Client: How does a small helical binder grip a surface that mixes tryptophans with charged side chains? My target is a Holliday junction resolvase from Phycisphaerae.

Target sequence: MGPRSKEAIHYEAAFEALLRQKGLPYIAVDEAKKALFSGAKLKSFDFVVYRPEGKNLLVDVKGRKLPAGKGGSLQNWVTREDIDDLRQWQDIFGDGFTAMFLFMYYWPGTPETAPLSEMFSHGEKWYGMLGISVVDYREHMKNRSEAWGTVSLPMADFRRLAKPFEEWL

Starting binder: HIDPELLKALKEFFSKAGLPFSEELGKAIQEAGVTADEVKLILSNPEYVSKAGEEVRKEYEKGSSLTEIANHMKEQVNFAIDAANR

Predicted complex (target, then binder):
Amino acid sequence: MGPRSKEAIHYEAAFEALLRQKGLPYIAVDEAKKALFSGAKLKSFDFVVYRPEGKNLLVDVKGRKLPAGKGGSLQNWVTREDIDDLRQWQDIFGDGFTAMFLFMYYWPGTPETAPLSEMFSHGEKWYGMLGISVVDYREHMKNRSEAWGTVSLPMADFRRLAKPFEEWL
Amino acid sequence: HIDPELLKALKEFFSKAGLPFSEELGKAIQEAGVTADEVKLILSNPEYVSKAGEEVRKEYEKGSSLTEIANHMKEQVNFAIDAANR
Repeated sequence: MGPRSKEAIHYEAAFEALLRQKGLPYIAVDEAKKALFSGAKLKSFDFVVYRPEGKNLLVDVKGRKLPAGKGGSLQNWVTREDIDDLRQWQDIFGDGFTAMFLFMYYWPGTPETAPLSEMFSHGEKWYGMLGISVVDYREHMKNRSEAWGTVSLPMADFRRLAKPFEEWL
Repeated sequence: HIDPELLKALKEFFSKAGLPFSEELGKAIQEAGVTADEVKLILSNPEYVSKAGEEVRKEYEKGSSLTEIANHMKEQVNFAIDAANR
């Protein structure tokens, strides 16, 4: 029994809570309904978020726990598979949709010590939310681990391109 | 000192990876936040052992410090957890 899935659940639950609080129409995508979109086996994204104006969002939530104490770095790695699959979903949905990674940064300390200025509270936990389009991510990514197929963004690029989720609305 | 279950799991991992191991490195890995269960997750899958071993070997080849190797081991754990959740 390893440390998995339970941690992913609280990140997605917190994001869903934010969507409900803001009154945004959304679809939470589950495993059983993926085939309705393409008939192919692609790694799913987590949410479709509908906006009255502007492009709708295909959101893949990436939960990251910030280290307590020394002011941790904003881990932004994903896999090449994540990128390839999310790009294919964007192509499938077409115009009117933008696919993005949403980094949900869980801060285990108090909100006063958090390294991000905009924090959302859910279930006695605090989260910062930064989103970046898959197009921008792929354009600036660097190899992180060939063995694992992971990539990441240099921090300067991440700070410039990633935006608080509020700016995506 | 070092959690005995973690020490046992680390000895097994480093042995399978063909890499040097010391109790000082084990302590650094524990201080980086790696748990016995997380190393056991890597050990549960030969592909994880191979991938993590390859990455840790690169750190040794670069001449990294024990702290740098320990931090890299934490990274391997994080990648393995993500892979297991797919």

Consultant: It has to cover the rings while giving nearby polar groups suitable partners. Every structure and binding outcome here is computed rather than measured.

Client: The first trial is H72D/F79M. The binder's His72 has no steady contact, while Phe79 lies against the target's Trp77, Arg144, Ser145, Trp148 and Thr150. Is predicted binding worse than at the start?

Consultant: Yes, far worse. Asp72 finds no steady partner, and Met79 keeps those contacts except Ser145. Losing the ring may matter, but the two mutations can't be separated here.

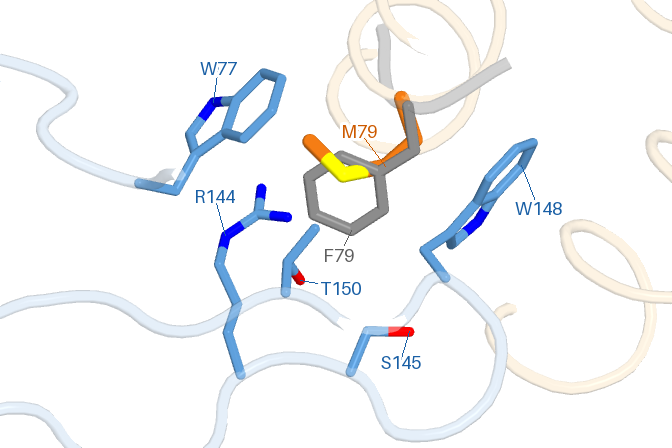
F79M beside target Trp77, Arg144 and Trp148, with the old side chain gray, the new one orange and target residues blue. Dashes in these pictures mark polar contacts in a single prediction; the text goes by what most predictions agree on, which may be fewer bonds.

Client: I only have budget for predicted improvements. Does Q76F qualify? Gln76 hydrogen-bonds to the target's Trp148.

Consultant: It doesn't; modelled binding falls sharply, with no reliable pose. Phenylalanine cannot make that hydrogen bond, a plausible cause.

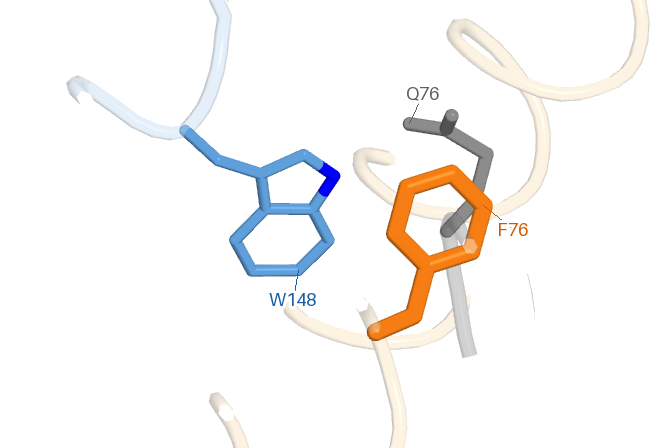
Q76F beside target Trp148.

Client: The binder's Lys74 has no steady partner. Does K74L represent a predicted improvement?

Consultant: No, a regression. Leu74 meets the target's Lys65 and Pro67, and the binder shifts, gaining bonds to Lys65 and Ala68. Contacts with target Ser145, Arg144 and Trp148 are lost, perhaps outweighing the gains.

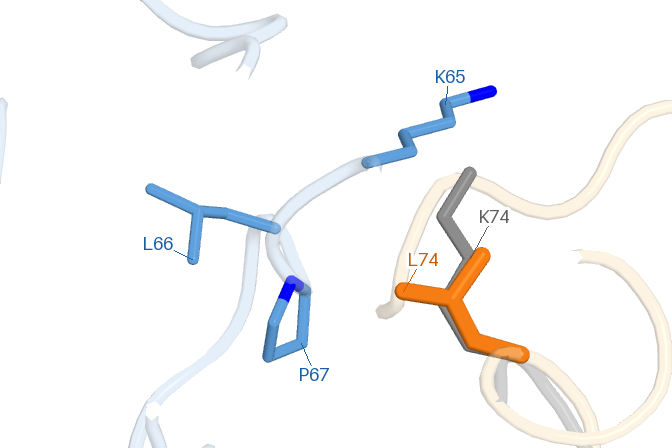
K74L near target Lys65 and Pro67, with the old binder laid onto the new pose.

Client: Glu55 hydrogen-bonds to the target's Ser145 and rests against Ala147. I'm curious whether E55L leaves the target bound more firmly in the model.

Consultant: No, far less firmly, and the binder's placement becomes uncertain. Leucine removes both the charge and the hydrogen bond, which this spot may need.

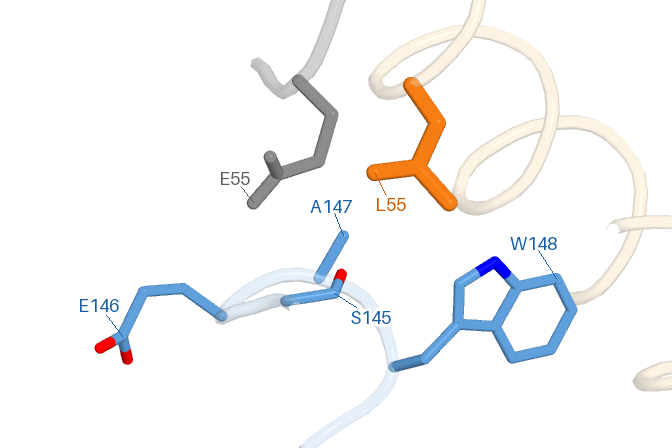
E55L near target Ser145 and Ala147.

Client: Quick question: does E54Q/A80L improve predicted binding? Glu54 grazes the target's Ala147, and Ala80 sits against its Trp148.

Consultant: No, it comes out far worse, without a dependable pose. Leucine might crowd Trp148, though neither mutation is isolated.

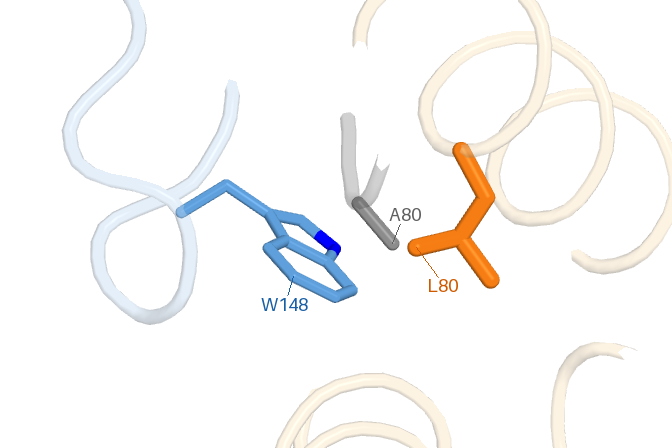
A80L beside target Trp148.

Client: In E38F/Q76K, Glu38 starts with no steady contact and Gln76 with its bond to target Trp148. Is predicted binding worse than for the best design so far?

Consultant: Yes, much worse, and no pose is trustworthy. Disturbing Gln76 may again be costly, but Phe38 could share the blame.

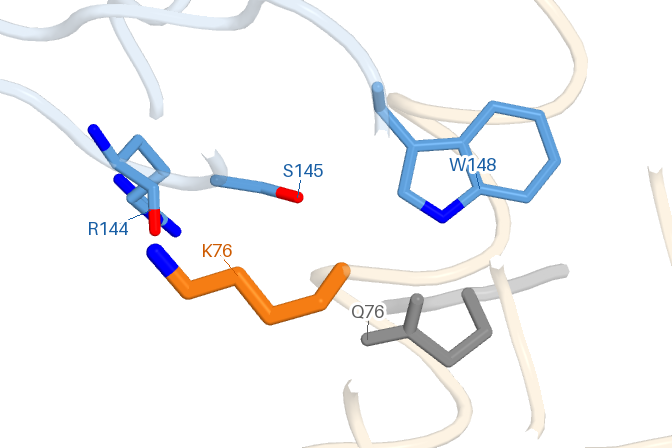
Q76K near target Arg144 and Trp148, with the variant laid onto the earlier design's pose.

Client: Does E55H, replacing the glutamate by target Ser145 and Ala147, qualify for my budget?

Consultant: It doesn't; predicted binding drops steeply, with no convincing placement. Histidine can hydrogen-bond, so glutamate's charge or shape probably matters beyond simple polarity.

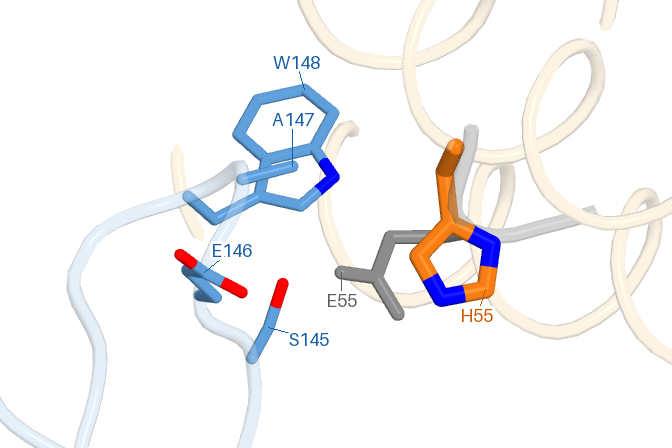
E55H near target Ser145 and Ala147.

Client: Lys51 lies along the target's Ala147 and Trp148. Does K51Y represent an improvement?

Consultant: No, a large predicted regression. Tyr51 touches the same pair, but the binder moves, gaining contacts at target Ala147 and losing those at Thr150 and Thr79. The bulkier ring may push it out of position.

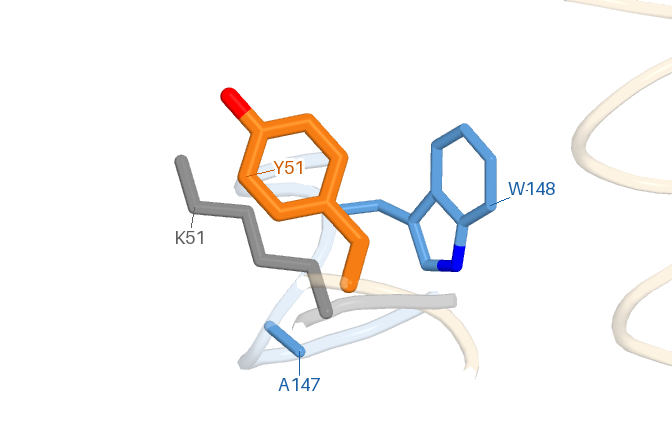
K51Y beside target Ala147 and Trp148.

Client: We still have the starting binder, with Lys74 unpartnered and Phe79 against target Trp77, Trp148 and their neighbours. Would K74L/F79M hold the target more firmly?

Consultant: Yes, more firmly in the prediction, making this the best design so far. The pose shifts: Leu74 meets the target's Lys65 and Pro67, Met79 meets both tryptophans, and binder Ala32 and Gly33 hydrogen-bond through their backbones to target Ala68 and Lys65. Leu74 alone is unfavorable, so flexible methionine may accommodate the shift better than phenylalanine.

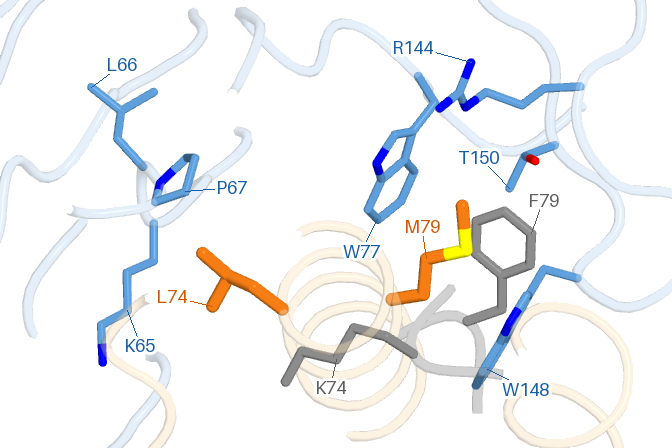
K74L/F79M near target Lys65, Pro67, Trp77 and Trp148.

Client: Quick question: does adding H72D to that design help? His72 still has no steady contact.

Consultant: Yes, predicted binding goes up, and we keep it. Asp72 has no steady partner either, so contacts don't explain the gain. The contrast with the first trial suggests that the background matters.

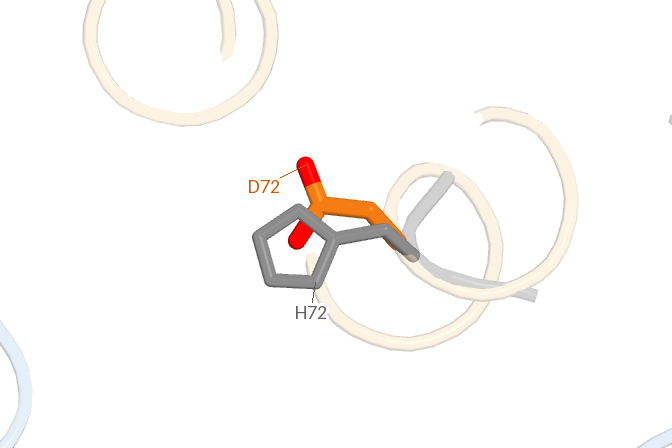
H72D, with no target residue close enough to be drawn.

Client: The binder's Asp37 now sits near the target's like-charged Glu7, and Glu38 forms a salt bridge with its Lys65. Is D37K/E38W predicted to be worse?

Consultant: Yes, far worse. Lys37 only brushes Glu7, Trp38 rests on Glu7, and binder Asn78 loses packing against target Arg64 and Lys65. Giving up the salt bridge probably outweighs any relief from repulsion, though the mutations come together.

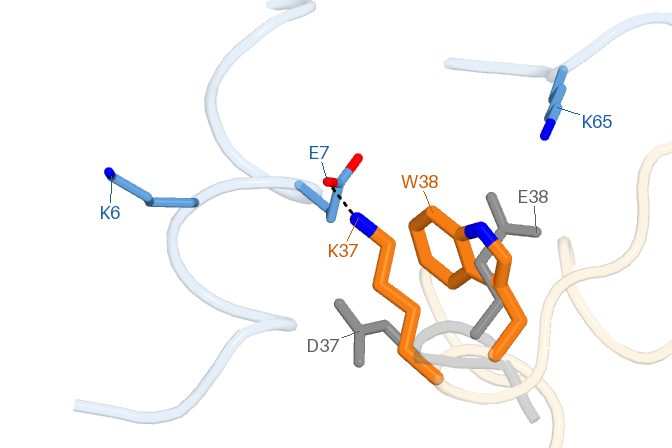
D37K/E38W near target Glu7 and Lys65.

Client: Gln76 still hydrogen-bonds to target Trp148. Does Q76W earn a place in my budget?

Consultant: It doesn't; predicted binding goes down. Trp76 lies against the target's Arg144 and Trp148, but the hydrogen bond goes, as does Asn78's packing on target Arg64 and Lys65. Extra surface apparently can't replace glutamine's polar fit.

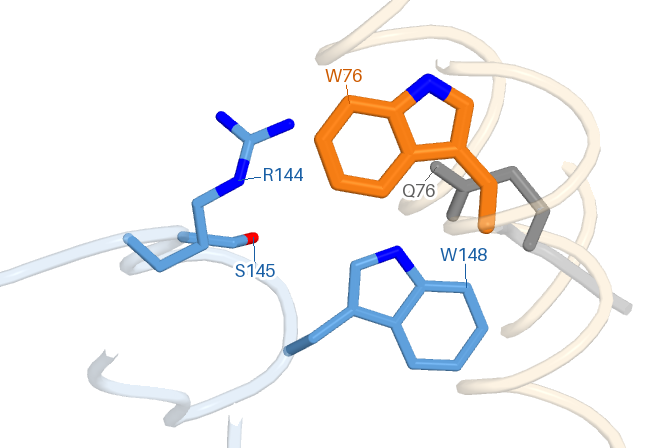
Q76W beside target Arg144 and Trp148.

Client: Arg86, at the binder's tip, touches the target's Lys43 despite their like charges. Does R86E represent an improvement?

Consultant: No, a predicted regression. Glu86 forms a salt bridge with Lys43 but also approaches the target's Glu81 and Asp82, whose repulsion likely outweighs it.

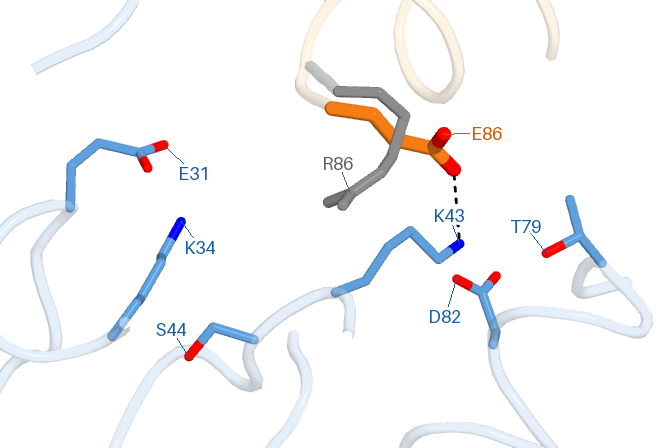
R86E near target Lys43, Thr79 and Asp82.

Client: Asn78 packs against target Arg64 and Lys65, and hydrogen-bonds to the Lys65 backbone and Gln75. I'm curious whether N78Q gives a firmer hold.

Consultant: Yes, firmer by prediction, so it joins the best design so far. Gln78 hydrogen-bonds to the target's Gly63 backbone and lies against Arg64 and Trp77. Binder Glu55 also gains a salt bridge with target Arg144, and binder Glu31 a backbone bond with target Gly69. The longer amide may seat the whole binder better.

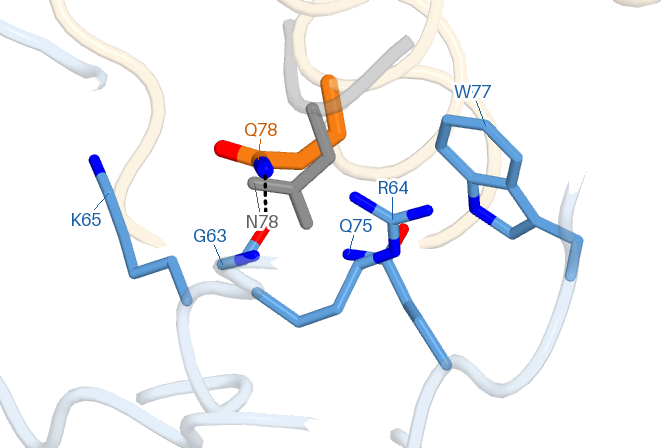
N78Q among target Gly63, Arg64, Lys65 and Trp77.

Client: Quick question: does A52E/I81V help? Ala52 skims the target's Trp148, and Ile81 rests on its Glu7.

Consultant: No, it is predicted to bind worse. Both replacements keep similar contacts, but Gln78 loses its bond to target Gly63. That may be the cost, though neither mutation can be singled out.

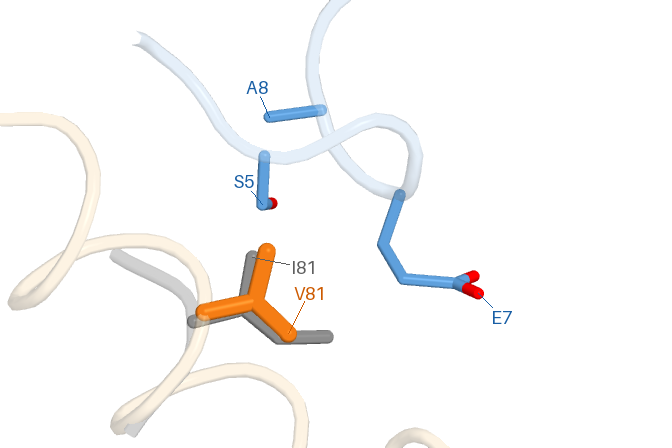
I81V near target Ser5, Glu7 and Ala8.

Client: Arg86 now touches target Lys43, hydrogen-bonds to Thr79 and forms salt bridges with Glu81 and Asp82. Is R86Y worse than the best design so far?

Consultant: No, they're comparable in the prediction, and arginine stays. Tyr86 lies against the target's Lys43 and Glu81 and hydrogen-bonds to Glu81. A neutral donor seems able to stand in for the positive charge.

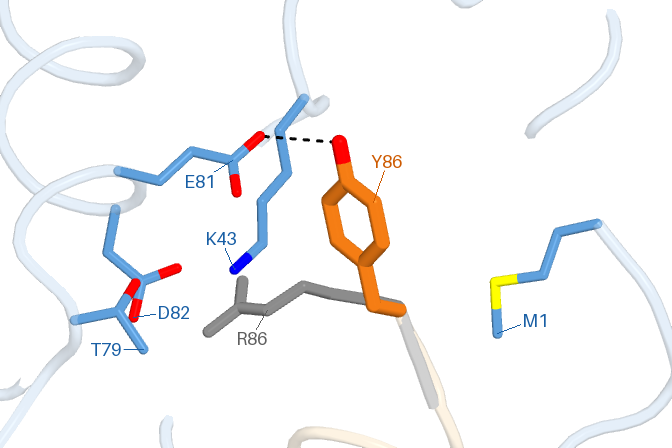
R86Y near target Lys43, Thr79, Glu81 and Asp82.

Client: Which design comes out best overall?

Consultant: The one carrying H72D/K74L/N78Q/F79M. It is predicted to bind far better than the start, with a confidently modelled interface.

Final sequence: HIDPELLKALKEFFSKAGLPFSEELGKAIQEAGVTADEVKLILSNPEYVSKAGEEVRKEYEKGSSLTEIANDMLEQVQMAIDAANR

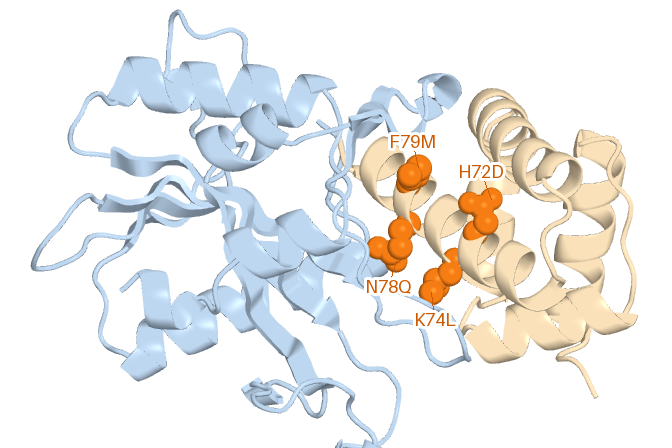
The final complex, with the target pale blue, the binder pale orange and side chains that differ from the start as orange spheres.

Client: So what does this target want from a binder?

Consultant: The predictions favor covering its Trp148 with the binder's Tyr48, Lys51 and Met79, plus a hydrogen bond from Gln76. Met79 also reaches target Trp77, and is favored together with hydrophobic Leu74 against target Lys65 and Pro67. Position 78 prefers the longer amide, reaching the target's Gly63 backbone.

Around that core, they favor binder acids facing target bases: Glu55, Asp72 and Glu75 pair with Arg144 in the final model, Glu38 with Lys65, and Asp82 with Arg64. Backbone bonds from binder residues 31 to 33 hold the target's Lys65, Ala68 and Gly69. Position 86 accepts arginine or tyrosine.

They disfavor an acid at 86, tyrosine at 51, aromatic rings at 76, and leucine or histidine at 55. Bulky replacements at 38 and 80 are suspect too, though seen only in paired mutations.